Mutating a minibinder against a Cro/C1-type HTH protein

The target is a Cro/C1-type HTH DNA-binding domain-containing protein from Chitinophaga.

Target sequence: MAAKKTGYETIKVLIEAGHIKQFEQIFDTVSRTNMAKDLGMNYQTFIYRLNRPVAFTLDQLFAIAKLVGVERRVIIDLVINQVDSKKRGKS

Starting binder sequence: QPSESERRQLRRAARIFRENMREFAENGGEPSPEERREAQELAIALLSAAFGVDEEEFRRFLRQ

Every structure and outcome here is a computed prediction, with nothing measured in a lab.

1. With tyrosine in place of the binder's Phe24, glutamine in place of Asn27, methionine in place of Leu42 and serine in place of Ala45, is binding tightened or loosened? Loosened, by the prediction. Tyr24 and Met42 keep the old packing partners and Ser45 hydrogen-bonds to target Arg73, but Gln27 loses the hydrogen bond to target Asp59, which may contribute. The starting design remains the parent sequence, on which the next variant is built.

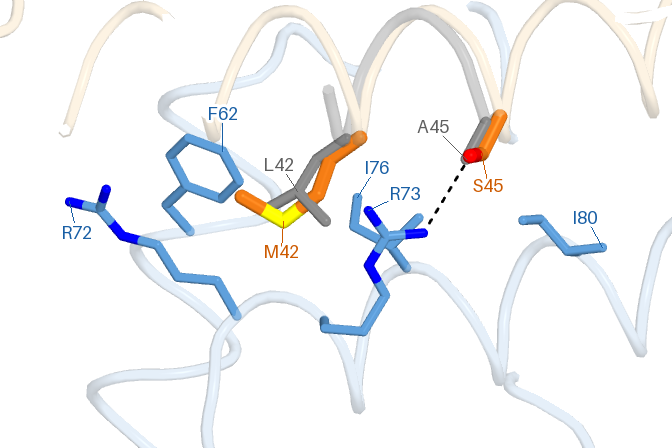
Methionine in place of Leu42 and serine in place of Ala45, with old side chains gray, new ones orange and target residues, including Phe62 and Arg73, blue. These views use one predicted model apiece and draw its polar contacts as dashes; only those that persist from model to model count as bonds in the text.

2. Judge the variant with tyrosine in place of Ala45 and valine in place of Leu46: does binding drop? Yes, predicted binding drops sharply. Leu46 lay against target Ile76 and Val79, and the variant cannot be placed reliably. Valine may be too short for that hydrophobic patch, or tyrosine too bulky beside target Ile80. Both are discarded.

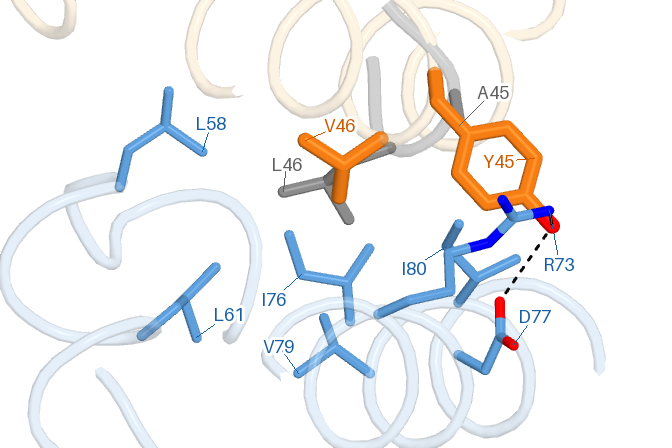
Valine in place of Leu46 and tyrosine in place of Ala45, near target Ile76, Val79 and Ile80.

3. Does glycine in place of Ala43, with threonine in place of Asp54, do anything to binding? Yes, it strengthens predicted binding. Ala43 rested on target Leu58, which glycine only grazes, and the binder's loop position 54 has no lasting contact either way. The contacts do not explain the gain. This variant becomes the parent sequence.

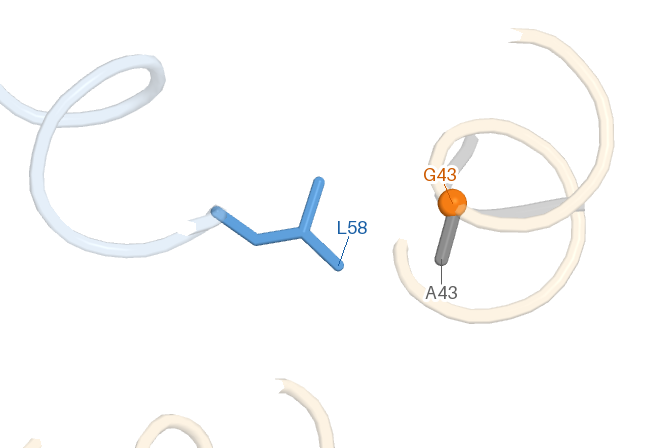
Glycine in place of Ala43, beside target Leu58.

4. How would binding shift with tyrosine in place of Phe24, histidine in place of Asn27, lysine in place of Ala45 and methionine in place of Leu46? It is predicted to stay about level. Tyr24 adds a hydrogen bond to target Arg72, His27 keeps the one to target Asp59, Lys45 forms a salt bridge with target Asp77, and Met46 extends its packing to target Leu61. The extra contacts bring no evident benefit, and the parent sequence stands.

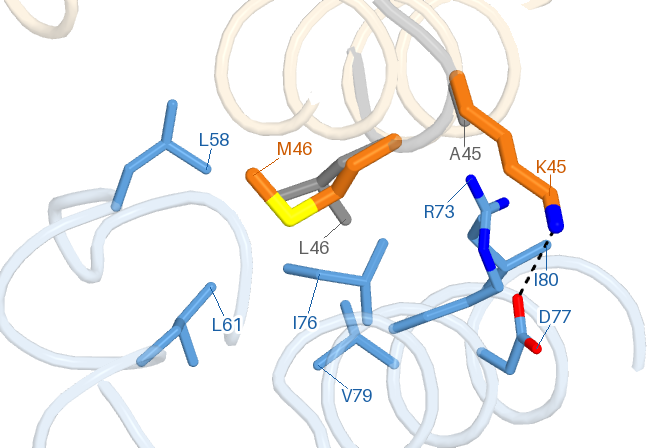
Methionine in place of Leu46 and lysine in place of Ala45, near target Leu61 and Asp77.

5. Pick the word for binding with valine in place of Ala39, isoleucine in place of Leu42 and alanine in place of Gly43: stronger or weaker? Much weaker, as modelled. Val39 still meets target Phe62 and Ala43 only brushes target Leu58, while Ile42 loses target Arg72. Binder Glu35 takes over Glu38's salt bridge to that arginine, Asn20 loses its hydrogen bond to the target's Leu58 backbone, and Phe24 leaves target Phe62. Together the mutations may shift how the helices sit, and they are rejected.

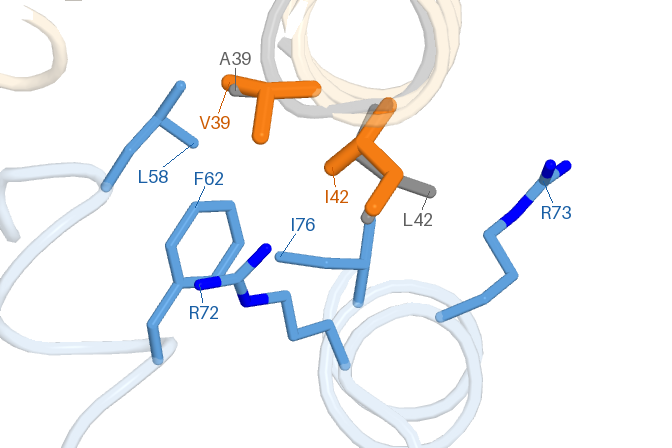
Isoleucine in place of Leu42 and valine in place of Ala39, near target Phe62 and Arg72.

6. With histidine in place of Phe24 and alanine in place of Arg63, is binding tightened or loosened? Seemingly neither, in the prediction. His24 stays against target Phe62 and adds a hydrogen bond to target Asp59, while position 63 holds no steady contact. Binder Glu38 now lies near the similarly charged target Glu71, possibly offsetting the new bond. The parent sequence is unchanged.

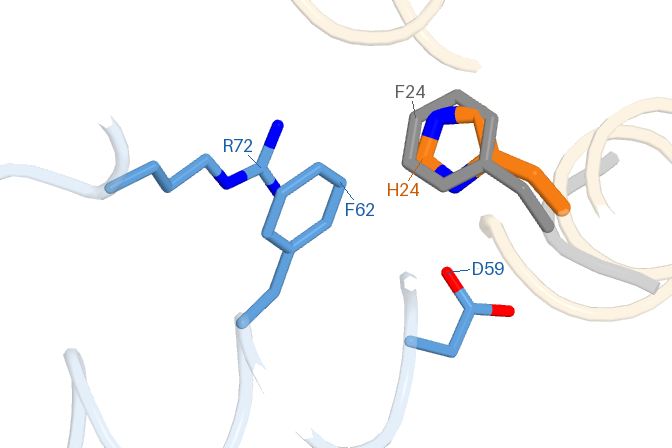
Histidine in place of Phe24, near target Asp59, Phe62 and Arg72.

7. Judge the variant with lysine in place of Arg12, isoleucine in place of Glu23, histidine in place of Phe24 and valine in place of Ala39: does binding drop? No, predicted binding climbs. Ile23 removes a negative charge near target Asp59, and His24 trades packing on target Phe62 for a hydrogen bond to that aspartate. Val39 stays against target Phe62, Glu35 gains a salt bridge to target Arg72, and Lys12 has no stable partner. Relief of repulsion is plausible, though no mutation can be credited alone. All four enter the parent sequence.

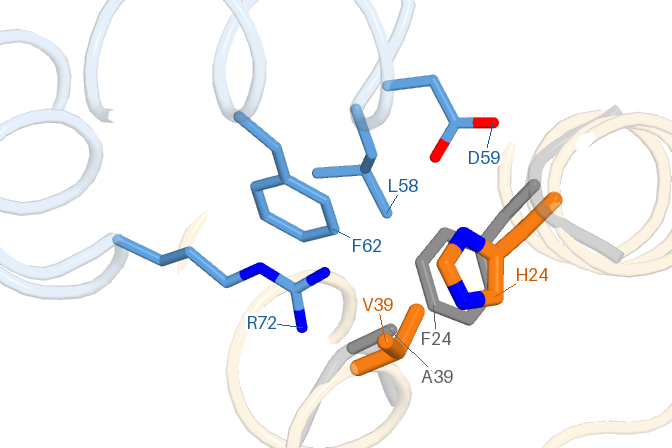
Histidine in place of Phe24 and valine in place of Ala39, near target Asp59 and Phe62.

8. Do histidine in place of Gln1, threonine in place of Ser3, leucine in place of Met21 and asparagine in place of Glu30 do anything to binding? Not really, they are predicted to be neutral. Only Met21 touched the target, faintly at its Leu58, so there is probably little to lose. None is kept.

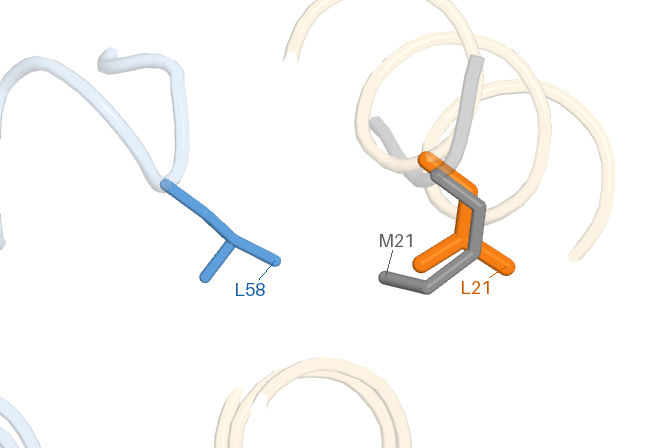
Leucine in place of Met21, near target Leu58.

9. How would binding shift with histidine in place of Gln1, aspartate in place of both Glu41 and Glu57, and alanine in place of Ser48? It is expected to hold about steady. None of these residues engages the target consistently, before or after, and the parent sequence stays.

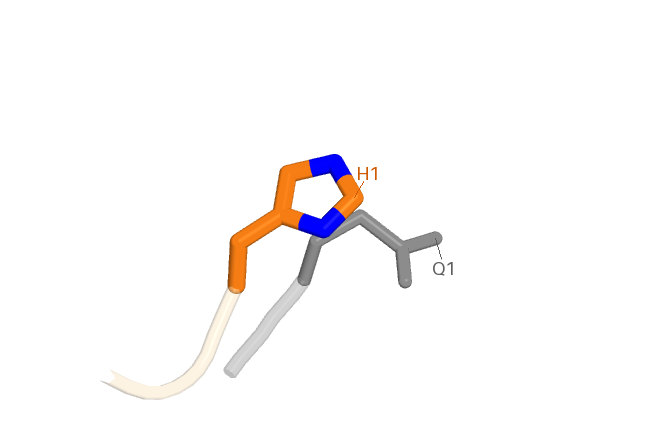
Histidine in place of Gln1, with no target residue near enough to draw.

10. Pick the word for binding with proline in place of Glu4, glutamate in place of Ala25, asparagine in place of Gly43 and alanine in place of Arg63: stronger or weaker? Neither; it is computed to be about equal. Asn43 settles against target Leu58, which glycine only skimmed, suggesting room for a side chain there. The other three lack regular contacts, and nothing is carried forward.

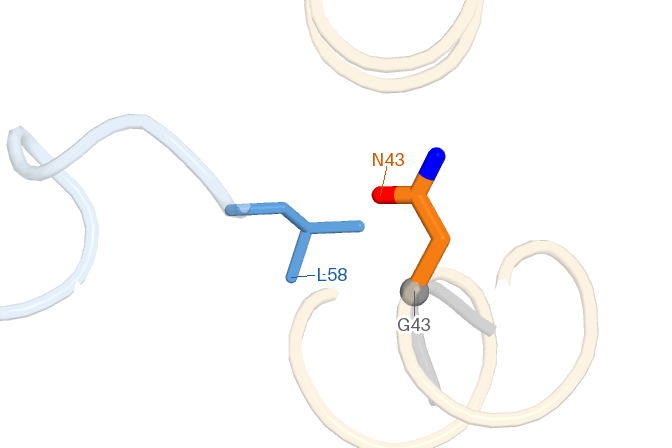
Asparagine in place of Gly43, beside target Leu58.

11. With alanine in place of Arg37 and aspartate in place of Glu57, is binding tightened or loosened? Neither, by the look of the prediction. Both positions stay out of the interface, which probably explains it. The parent sequence is retained.

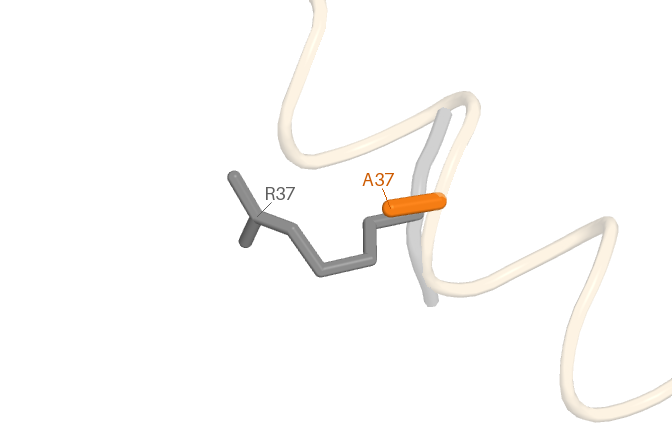
Alanine in place of Arg37, with no target residue close enough to show.

12. Judge the variant with aspartate in place of both Glu35 and Leu46: does binding drop? Yes, modelled binding drops steeply. Asp35 loses the salt bridge to target Arg72, and the binder sits differently, with Asp46 against target Phe62 and near the negative target Asp59. Burying a charge where leucine met target Ile76 and Val79 would likely be costly. The variant is rejected.

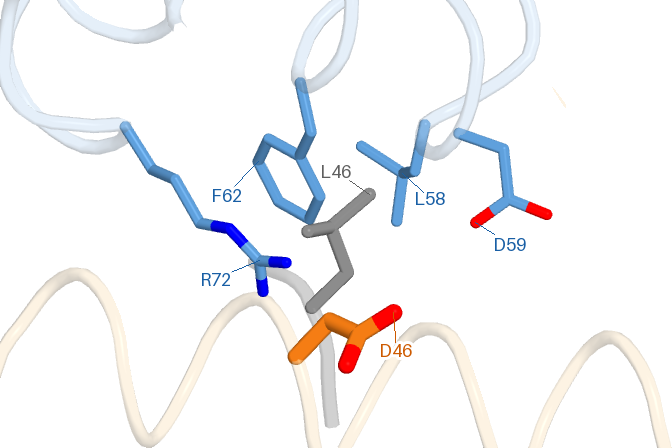
Aspartate in place of Leu46, near target Asp59 and Phe62, with the old binder laid onto the new pose.

13. Do alanine in place of Val39, asparagine in place of Leu46 and leucine in place of Ala49 do anything to binding? Yes, they greatly weaken predicted binding, and no dependable arrangement emerges. Polar asparagine probably suits target Ile76 and Val79 poorly, and leucine may crowd target Ile80, where Ala49 fitted. Alanine at 39 met target Phe62 in earlier designs, making it a less likely cause. None is kept.

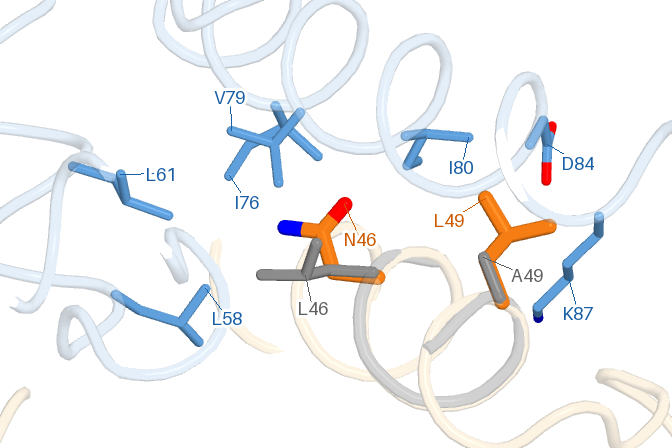
Asparagine in place of Leu46 and leucine in place of Ala49, laid onto the earlier pose near target Ile76, Val79 and Ile80.

14. How would binding shift with valine in place of Glu35, aspartate in place of Glu38 and glycine in place of Ala49? It is predicted to weaken severely, with the binder's position uncertain. Both glutamates paired with target Arg72; valine has no charge and aspartate has less reach. Glycine also removes the methyl group that met target Ile80 and may loosen the helix. The parent sequence stands.

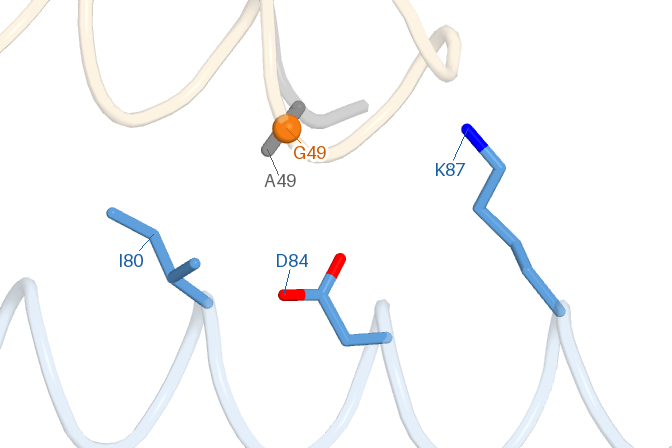
Glycine in place of Ala49, near target Ile80, Asp84 and Lys87.

15. Pick the word for binding with tryptophan in place of Glu38, tyrosine in place of Ala49 and aspartate in place of Gly52: stronger or weaker? Far weaker, as computed, with no convincing complex. Tryptophan cannot keep the salt bridge to target Arg72, tyrosine may be too large beside target Ile80, and aspartate may strain the loop where glycine brushed target Lys87. All three are discarded.

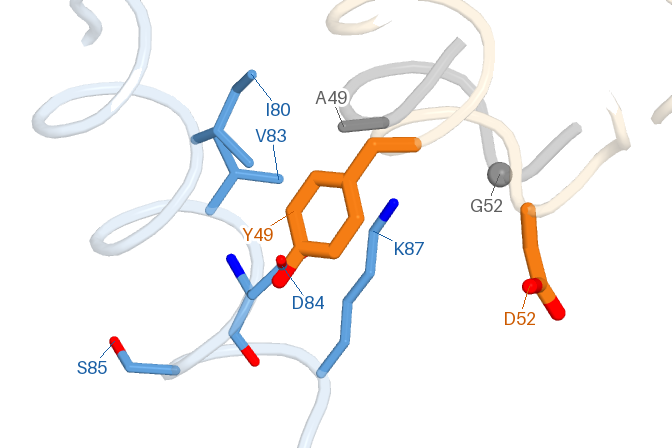
Tyrosine in place of Ala49 and aspartate in place of Gly52, laid onto the earlier pose near target Ile80 and Lys87.

16. With phenylalanine in place of Asn27, arginine in place of Glu38, alanine in place of Leu42 and valine in place of Ala45, is binding tightened or loosened? Greatly loosened, in a prediction that finds no reliable fit. Alanine probably cannot fill Leu42's place among target Phe62, Arg72, Arg73 and Ile76. Arg38 may repel target Arg72, Phe27 cannot keep the hydrogen bond to target Asp59, and Val45 adds bulk near target Ile80. The variant is dropped.

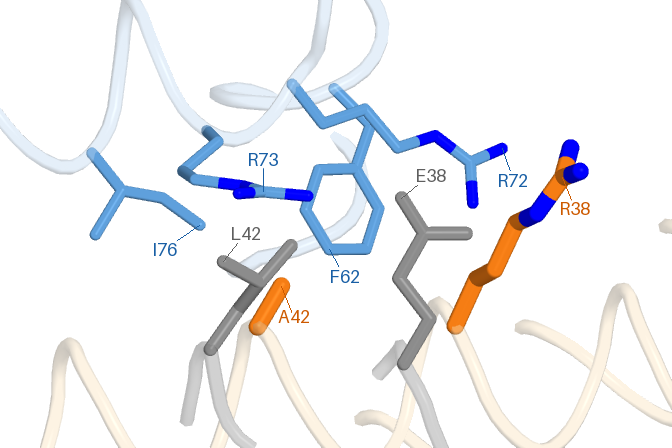
Alanine in place of Leu42 and arginine in place of Glu38, near target Phe62, Arg72, Arg73 and Ile76.

17. Judge the variant with glutamate in place of His24, tyrosine in place of Val39, asparagine in place of Leu42 and serine in place of Ala49: does binding drop? Yes, predicted binding falls a long way. The binder docks differently: Glu24 leaves target Asp59 for target Arg49, Tyr39 moves from target Phe62 to target Thr57, and Asn42 and Ser49 lose the old hydrophobic contacts. Charge repulsion and lost packing could both drive the move. The parent sequence stays.

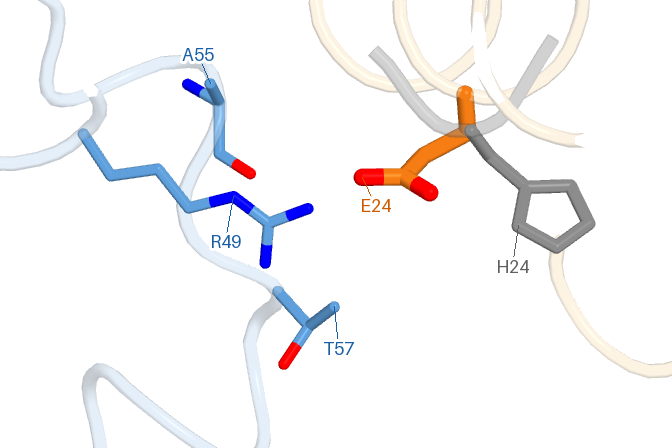
Glutamate in place of His24, near target Arg49 and Thr57, with the old binder laid onto the new pose.

18. Do valine in place of Gly28, aspartate in place of Glu41 and phenylalanine in place of Leu46 do anything to binding? Yes, they strengthen predicted binding. Phe46 gives up target Ile76, keeps target Val79 and reaches target Pro53, Val54 and Leu61. Val28 has no lasting contact and Asp41 only grazes target Arg73, so fuller packing by the ring is the likeliest reason, although it is not tested alone. All three are kept.

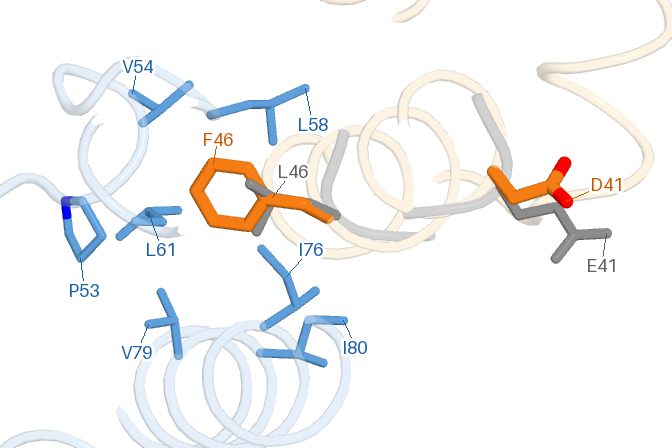
Phenylalanine in place of Leu46 and aspartate in place of Glu41, with target Pro53, Val54, Leu61 and Val79.

Variant 18 is the best design overall and is predicted to bind far better than the start. It carries Lys12, Ile23, His24, Val28, Val39, Asp41, Gly43, Phe46 and Thr54.

Final binder sequence: QPSESERRQLRKAARIFRENMRIHAENVGEPSPEERREVQDLGIAFLSAAFGVTEEEFRRFLRQ

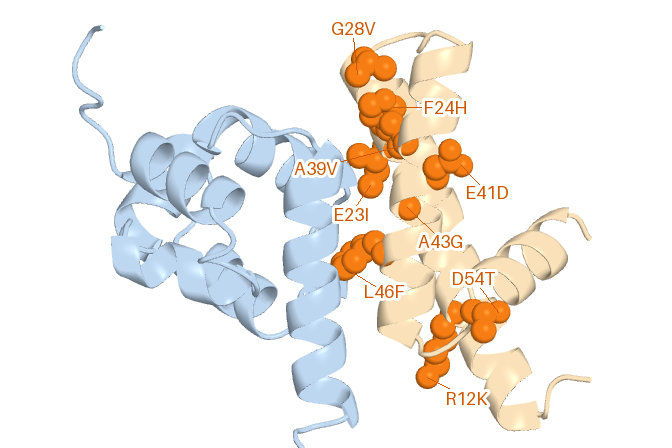
The final complex, with the target pale blue, the binder pale orange and side chains that differ from the start as orange spheres.

What does this target want from a binder? The predictions favor a hydrophobic face on the second helix: alanine or valine at 39 against target Phe62, leucine at 42 between target Phe62 and Ile76, a large nonpolar residue such as phenylalanine at 46 against target Leu61 and Val79, and alanine at 49 against target Ile80. Binder Ile16 and Phe51 add packing on target Val54.

Around that core, they favor glutamates at 35 and 38 for target Arg72, Asn20 for the target's Leu58 backbone, and hydrogen-bond donors at 24 and 27 for target Asp59, with an uncharged residue at 23. Because the mutations come in groups, each preference is an inference. The predictions argue against polar residues at 42 or 46, shrinking either one, replacing Ala49, and removing or reversing the negative charges that face target Arg72.